# Substitutions in a minibinder against a Chryseobacterium S9 peptidase

The target is the peptidase S9 prolyl oligopeptidase catalytic domain-containing protein from Chryseobacterium taiwanense.

Target sequence: MTQNKWFTTGIAGAGFVDLPRQAMSYHKFSYLNYVPDYARIESQQNRMIKSLFENYQGYLDNSPIYHLKKLSKPILLWAGKDDDNIHIDQSRSFFIGMKRLGKKGILLEYANEKHNLRSQENQLDLNVKAWQWMDFYLKSNKPSEWIRPMLE

Starting binder sequence: SRELEEFRLDPNDDLETVRRKAEEVIARLRSPVARSLARAYLKFLESERKEGELSEDELVEILKEQIRQLIAFGFSGFFFIFLFRKRR

Modelled complex:
Amino acid sequence: MTQNKWFTTGIAGAGFVDLPRQAMSYHKFSYLNYVPDYARIESQQNRMIKSLFENYQGYLDNSPIYHLKKLSKPILLWAGKDDDNIHIDQSRSFFIGMKRLGKKGILLEYANEKHNLRSQENQLDLNVKAWQWMDFYLKSNKPSEWIRPMLE
Amino acid sequence: SRELEEFRLDPNDDLETVRRKAEEVIARLRSPVARSLARAYLKFLESERKEGELSEDELVEILKEQIRQLIAFGFSGFFFIFLFRKRR
């Protein structure tokens, strides 16, 4: 398969990378309450019919973090620091794994943001940085100052 | 069946058809951030074509792959946009 022929880089954010951890975590359903997330994973969004305790291997197979060795290209990550739907630790653990394996990447953490970026300033910042990331990796132009430390 | 034909990628689809299909897939993404990033990537690709760095055939192939990926990841809890460029 030649699907990697064109692949150069990727941009990812606010997602599950570790289904076991997400299944055993809370997410805020309302401003007053936290709700365990296993029901969403088992039936609603991810459709893992069996629980983690019944299908451990299936949860691992569908968790990107356990396939990090296959990652060969740089990834730009972003997340809201106050995300109470998909905790920032999902993005942070993926980033740590990338660094442990010598992979190139940056994690942008947006203060005072939850699952969706609500601030116009932060939305603009992400779009500008995404453009700069593409400018560097896809056009081979000089890296922006925020990208340079990752390269060193 | 209309959705099947709307997103079906035909080897003979021209650039206008593939571009339209890409825009329609992007419009159906539920995440506003995902839509914004996908549109930014389309603008980047158009700039590369305008500058002569990307041929029409190359743009068509990249857009087809982008459509496949957006469909595959459109409803997952993991948001990921694969970005492609012709390798030298």
């Amino acid at each position: 398969m030649t699907q990697n022929k064109w692949f150069t880089t990727g941009i990812a954010g606010a997602g599950f990378v570790d289904l076991p951890r997400q299944a055993m975590s809370y997410h805020k359903f309302s401003y007053l309450n936290y709700v365990p997330d296993y029901a969403r994973i088992e039936s609603q969004q991810n459709r893992m019919i069996k629980s983690l305790f019944e299908n451990y291997q299936g949860y691992l197979d569908n968790s990107p973090i356990y396939h990090l060795k296959k990652l060969s290209k740089p990834i730009l990550l972003w997340a809201g620091k106050d995300d109470d739907n998909i905790h920032i630790d999902q993005s942070r653990s993926f980033f740590i794994g990338m660094k442990r394996l010598g992979k190139k990447g940056i994690l942008l953490e947006y203060a005072n943001e939850k699952h969706n970026l609500r601030s116009q300033e932060n939305q603009l910042d992400l779009n500008v940085k995404a453009w700069q990331w593409m400018d560097f990796y896809l056009k081979s132009n000089k890296p922006s100052e925020w990208i340079r430390p990752m390269l060193e | 069946s209309r959705e099947l034909e709307e997103f079906r990628l035909d080897p003979n689809d021209d650039l206008e058809t593939v571009r339209r299909k890409a825009e329609e897939v992007i419009a159906r993404l539920r995440s506003p951030v995902a839509r914004s990033l996908a549109r930014a990537y389309l603008k980047f690709l158009e700039s590369e074509r305008k500058e002569g760095e990307l041929s029409e055939d190359e743009l068509v192939e990249i857009l087809k792959e982008q459509i496949r990926q957006l469909i595959a990841f459109g409803f997952s809890g993991f948001f990921f946009i694969f970005l492609f460029r012709k390798r030298r």

Every structure and outcome here is predicted, and none comes from measurement.

## F to W at position 79

The binder's F79 lies in its strand and makes a backbone hydrogen bond with target G13. The binding prediction for W here is about unchanged, so the starting design remains the current lead. W79 only grazes target I11, A12 and G13, suggesting that the larger ring finds little to grip.

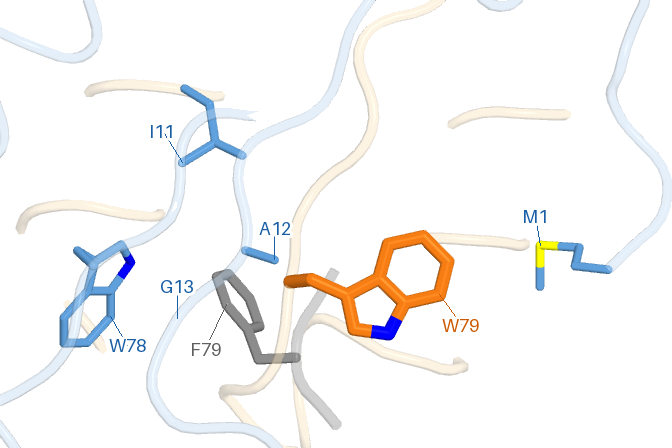
F to W at binder position 79 near target I11, A12 and G13, with the old side chain gray, the new one orange and target residues blue. Each close-up shows one of several predicted models, with close polar atoms joined by dashes; a bond that most other predictions lack is treated as absent in the text.

## F to W at position 78

The binder's F78, in the loop before the strand, rests on target G15 and F16. This mutant's predicted affinity is about that of the current lead, which stays. The new ring meets the same residues, so either aromatic seems to serve.

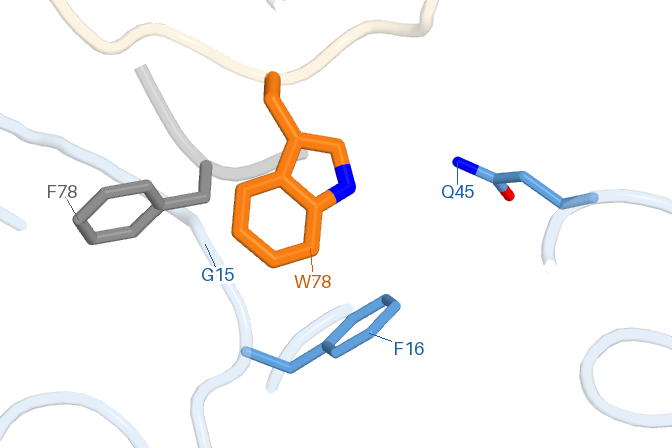
F to W at binder position 78, with target G15, F16 and Q45.

## F to L at position 82, L to Y at 83, K to L at 86

Binder F82 contacts target F7, and K86 contacts W6. Binder L83 hydrogen bonds through its backbone to target T8 and T9 and nestles against T9, I11 and M134. Predicted binding goes down, and the mutant is set aside. It has no reliable bound model. Tyrosine may crowd the site of L83, but the three effects cannot be separated.

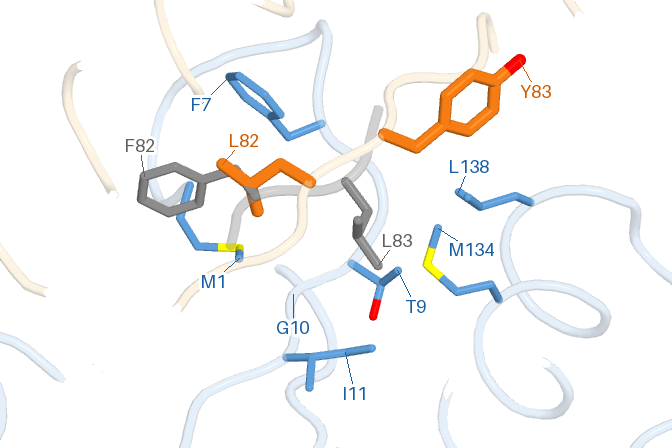
L to Y at 83 and F to L at 82, with target F7, T9, I11 and M134.

## I to V at position 67, F to I at 73, R to P at 87

Binder I67 and F73, in helix 4, make no lasting target contact, while R87 in the tail leans on target K5. The mutant shows a predicted loss of affinity and is dropped. Its placement is uncertain. Smaller helix side chains could loosen the binder's own fold, though no single substitution can be blamed.

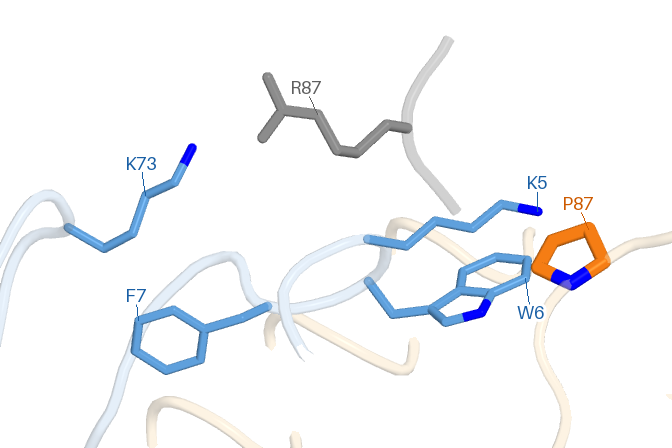
R to P at 87, overlaid on the earlier pose, with target K5, W6 and F7.

## E to P at position 51, F to L at 75, F to M at 84

Binder E51 in helix 3 and F75 in helix 4 have no steady partner on the target, and F84 in the strand sits against target W6 and F7. The prediction is a loss, leaving the current lead in place. No dependable pose emerges. Proline lacks the backbone NH that a helix uses, which makes it one plausible culprit.

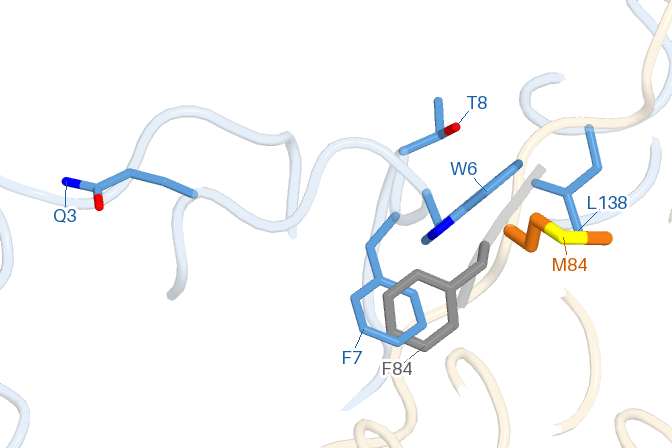
F to M at 84, with target W6, F7 and T8.

## S to F at position 36

Binder S36, in helix 3, hydrogen bonds to target N127. Predicted affinity is lower than the current lead's, so serine stays. The mutant cannot be placed with confidence. Phenylalanine has no hydroxyl for that bond and may be too bulky so close to the target's helix.

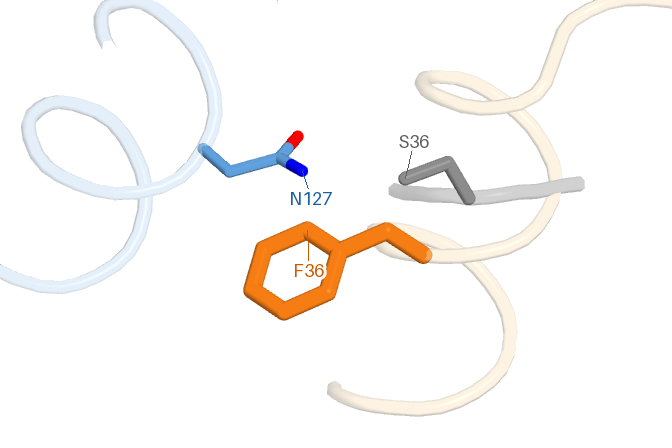
S to F at 36, with target N127.

## F to V at position 78, F to T at 80, I to Q at 81

Binder F78 lies on target G15 and F16, F80 covers A12, and I81 pairs its backbone with I11. Modelled binding falls, and the current lead is kept. The bound arrangement is unresolved. Removing so much nonpolar surface in and beside the strand probably weakens its hold.

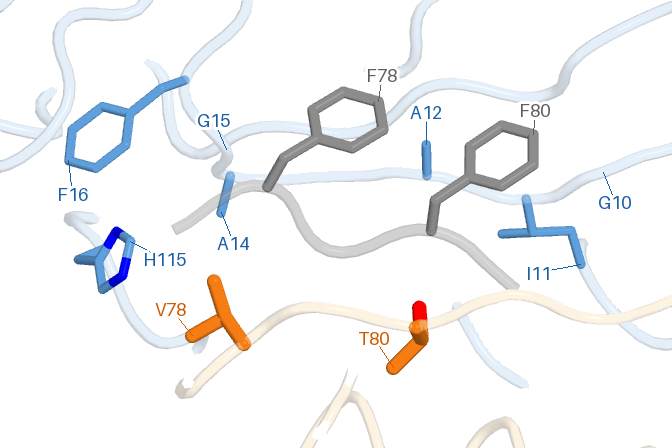
F to V at 78 and F to T at 80, overlaid on the earlier pose, with target A12, G15 and F16.

## S to F at position 31, A to V at 40, I to M at 81

Binder S31, in a loop, has no stable target contact. A40 in helix 3 just brushes target W131 and M134, and I81 makes its backbone bond to target I11. The mutant shows a predicted gain and becomes the current lead.

F31 now reaches target H115 and N116, V40 fits against N127 and W131, and M81 only skims G10 and I11. Binder L37 also picks up target W78, and F44 picks up D135. Fuller packing along helix 3 and the loop before it is a likely reason, but the credit belongs to the set.

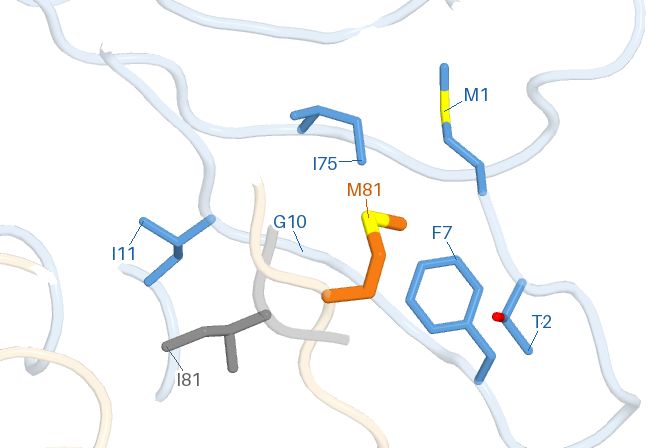
I to M at 81, with target G10 and I11.

## R to P at position 87

In the current lead, binder R87 holds no steady contact. The prediction for proline alone is a gain, and this mutant takes over. P87 settles on target W6, and binder L83 adds contact with target L138. Proline's ring suits an aromatic face and may steady the tail. The same substitution appeared in an earlier losing mutant, so that result probably reflected its companions or the different background.

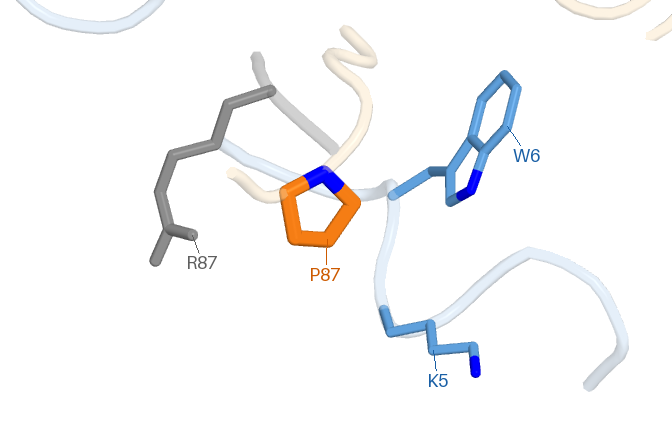
R to P at 87, with the old binder overlaid on the new pose beside target K5 and W6.

## L to Y at position 37

Binder L37, in helix 3, presses on target W78 and L126. Predicted affinity is roughly level with the current lead's, and leucine is retained. Y37 contacts target I11, L126 and A130 and hydrogen bonds to W78. Neighboring binder residues both gain and lose contacts, so the changes may cancel.

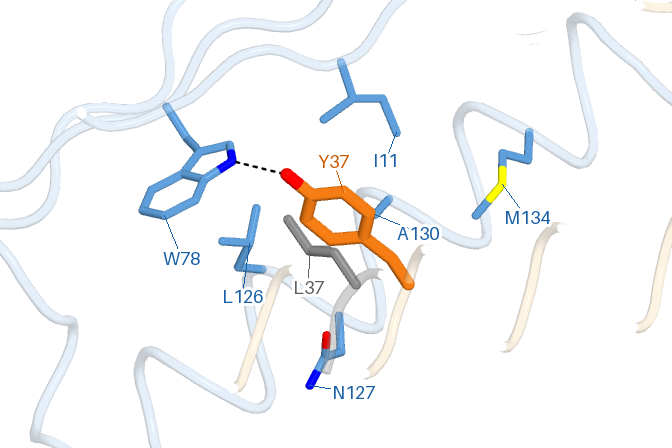
L to Y at 37, with target I11, W78, L126 and A130.

## F to P at position 44

Binder F44, in helix 3, spans target W131, M134, D135, L138 and K139. Predicted binding drops sharply, so phenylalanine stays. No trustworthy complex is found. Proline removes a broad nonpolar surface and probably distorts the helix too.

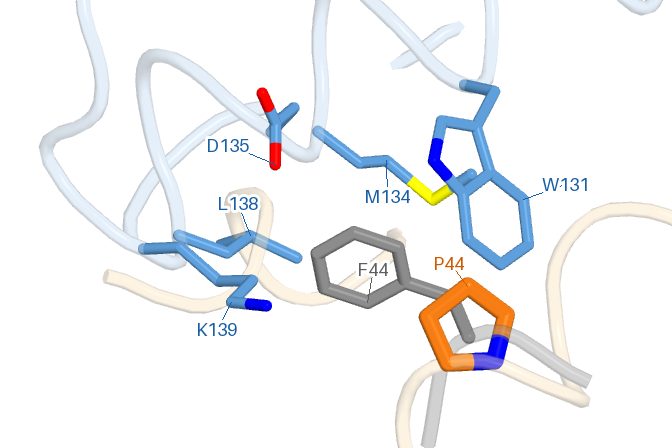
F to P at 44, overlaid on the earlier pose, with target W131, M134, D135, L138 and K139.

## E to Q at position 48, E to A at 65, L to V at 83

Binder E48 forms a salt bridge with target K139, and E65 in helix 4 has no regular partner. Binder L83 bonds to the target's strand and touches T9, I11, M134 and L138. The mutant shows a large predicted loss and is discarded.

Q48 and A65 make only glancing contacts. V83 lies on target W6 instead, without leucine's backbone bonds, and binder R85 loses its bond to target L138. The strand seems to have slipped, perhaps because valine is too short, although the other substitutions may contribute.

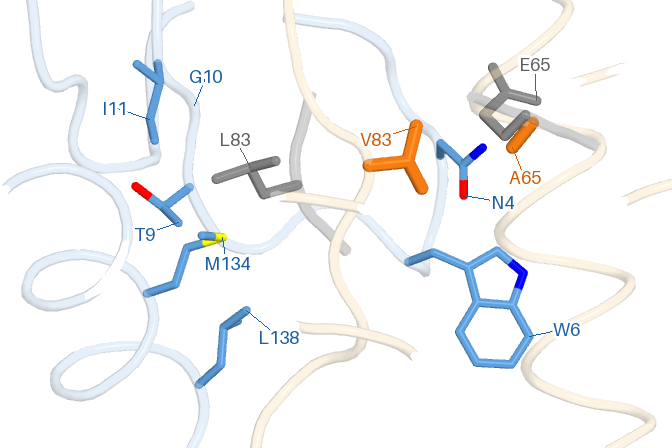
L to V at 83 and E to A at 65, with target N4, W6, T9, I11 and M134.

## L to K at position 37, E to V at 61, F to M at 82

Binder L37 meets target W78 and L126, E61 in helix 4 has no steady contact, and F82 meets target F7. The prediction is a large loss, and the current lead stands. The model gives no clear pose. A charge at 37, where nonpolar leucine and aromatic tyrosine both fit, is a reasonable but untested suspect.

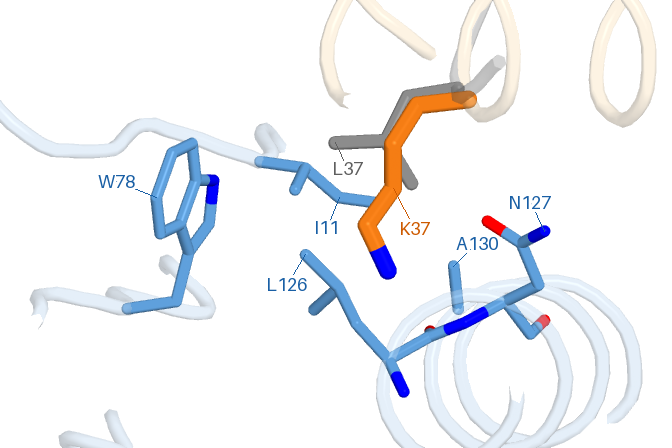
L to K at 37, overlaid on the earlier pose, with target W78, L126 and A130.

## F to N at position 44, F to M at 78, F to Y at 79

Binder F44 covers the target helix from W131 to K139, F78 touches target G15, and F79 pairs with G13. Predicted affinity is far below the current lead's, and none of these is kept. M78 contacts target F16 and Y79 keeps the backbone bond, but N44 scarcely reaches K139. Binder V33 and L37 also leave target W78. The vacated patch at 44 is the likeliest cause, though it is not isolated.

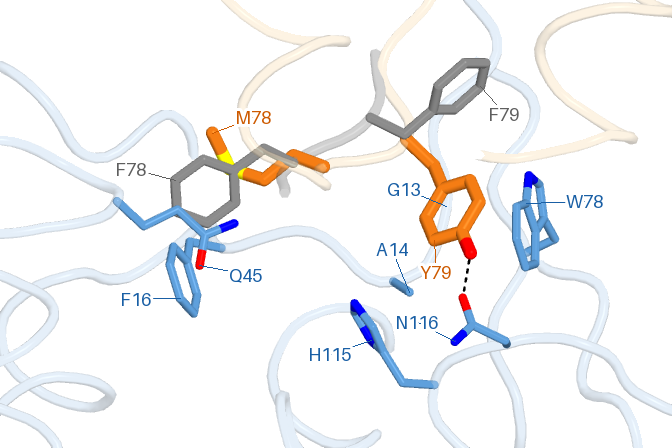
F to Y at 79 and F to M at 78, with target G13, F16 and W78.

## F to A at position 84

Binder F84 lies against target W6 and F7. With alanine, modelled binding falls steeply, so the current lead holds. A84 still touches both residues, but binder R85 loses its backbone bond to target T8, and new contacts appear with target F7 and Y137. A methyl group probably fills too little space to hold the strand's end in position.

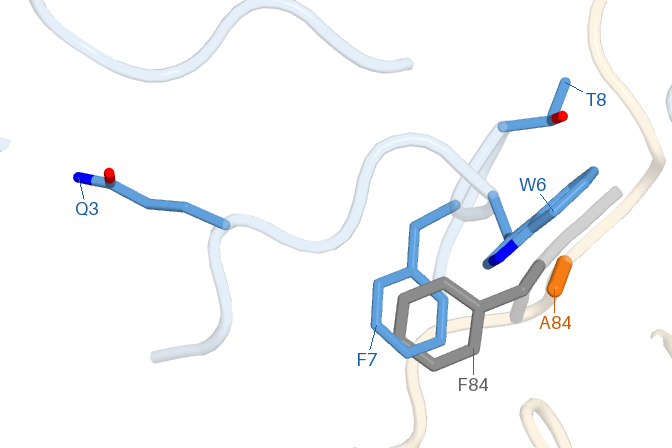
F to A at 84, with target W6, F7 and T8.

## F to L at position 84

The starting point is again binder F84 on target W6 and F7. This mutant shows a predicted gain and becomes the current lead. L84 keeps both partners, and binder S47 gains contact with target W131. Leucine may offer the bulk alanine lacks with an easier fit than phenylalanine, but the contacts alone do not explain the gain.

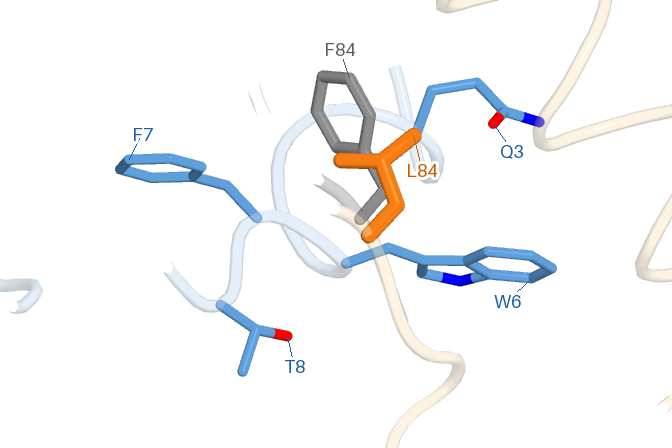
F to L at 84, with target W6, F7 and T8.

## E to R at position 23, K to M at 43, E to M at 48

Binder E23, in helix 2, has no lasting target contact. In helix 3, K43 grazes target W131 and E48 rests on K139. The prediction is a gain, and all three are carried forward. R23 and M43 add no evident contact, while M48 lies along target L138 and K139. Binder P32 gains target N116, and R85 stops packing against L138. Methionine may extend the nonpolar patch beside F44, though its share is unknown.

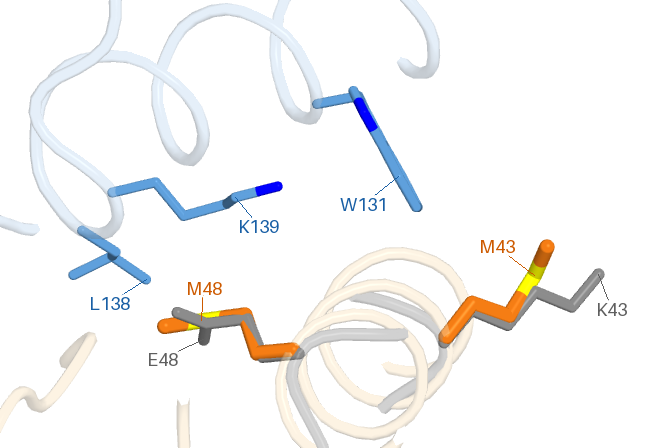
E to M at 48 and K to M at 43, with target W131, L138 and K139.

## F to K at position 44, M to F at 48, F to Q at 82

Binder F44 covers its patch on the target helix, M48 meets target L138 and K139, and F82 meets M1, T2 and F7. Predicted affinity is much lower, and the current lead is unchanged. F48 keeps methionine's partners, and Q82 loses target M1. K44 forms a salt bridge with target D135 but gives up L138 and K139. The charge pair apparently cannot make up for the packing lost across this mutant.

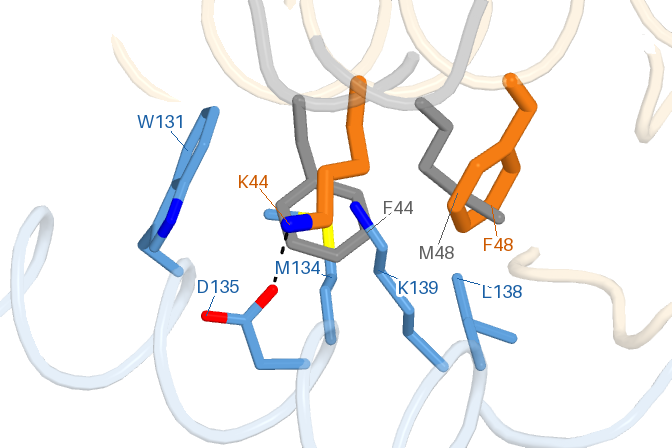
F to K at 44 and M to F at 48, with target W131, M134, D135, L138 and K139.

## E to D at position 53

Binder E53, in a loop, only brushes target K139. Predicted binding is essentially flat, so glutamate stays. D53 makes the same faint contact, as suits a conservative change at the rim, although binder P32 loses target N116.

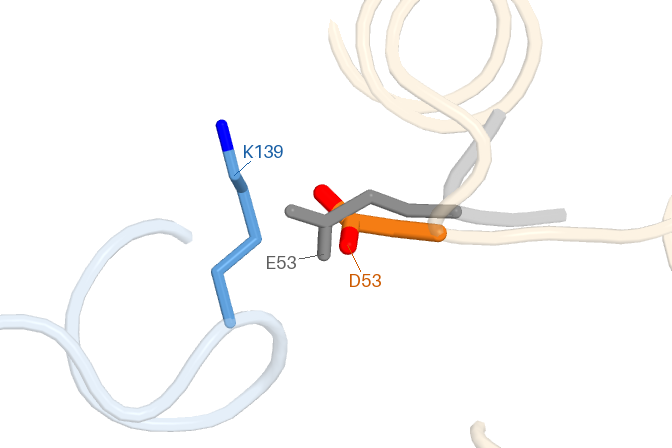
E to D at 53, with target K139.

## The final design

The best design is the lead carrying R23, F31, V40, M43, M48, M81, L84 and P87. It is predicted to bind far better than the start, with a confidently modelled interface.

Final binder sequence: SRELEEFRLDPNDDLETVRRKAREVIARLRFPVARSLARVYLMFLESMRKEGELSEDELVEILKEQIRQLIAFGFSGFFFMFLLRKPR

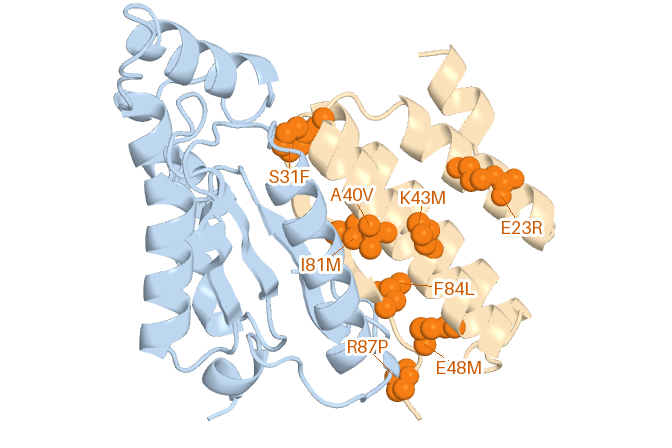
The final complex, with the target pale blue, the binder pale orange and side chains that differ from the start as orange spheres.

## What this target wants from a binder

The predictions favor a binder strand, around positions 79 to 85, that pairs its backbone with the target from W6 to G13 and carries nonpolar side chains. Leucine suits 83, between target I11, M134 and L138. At 84, against target W6 and F7, leucine is preferred to phenylalanine, and alanine is too small. Proline at 87 rests well on target W6, while enlarging the rings at 78 or 79 brings no predicted benefit.

They also favor a largely nonpolar helix 3 face along target L126 to K139. It centers on binder F44, with leucine or tyrosine at 37 and a small hydrogen-bonding serine at 36 facing target N127. Binder F31, V40 and M48 extend this surface, though each arrived in a group.

The models argue against bulk at 36 and against proline, polar or charged residues at 44. Less certainly, because other substitutions came with them, they disfavor lysine at 37, valine or tyrosine at 83, and polar side chains at 80 to 82.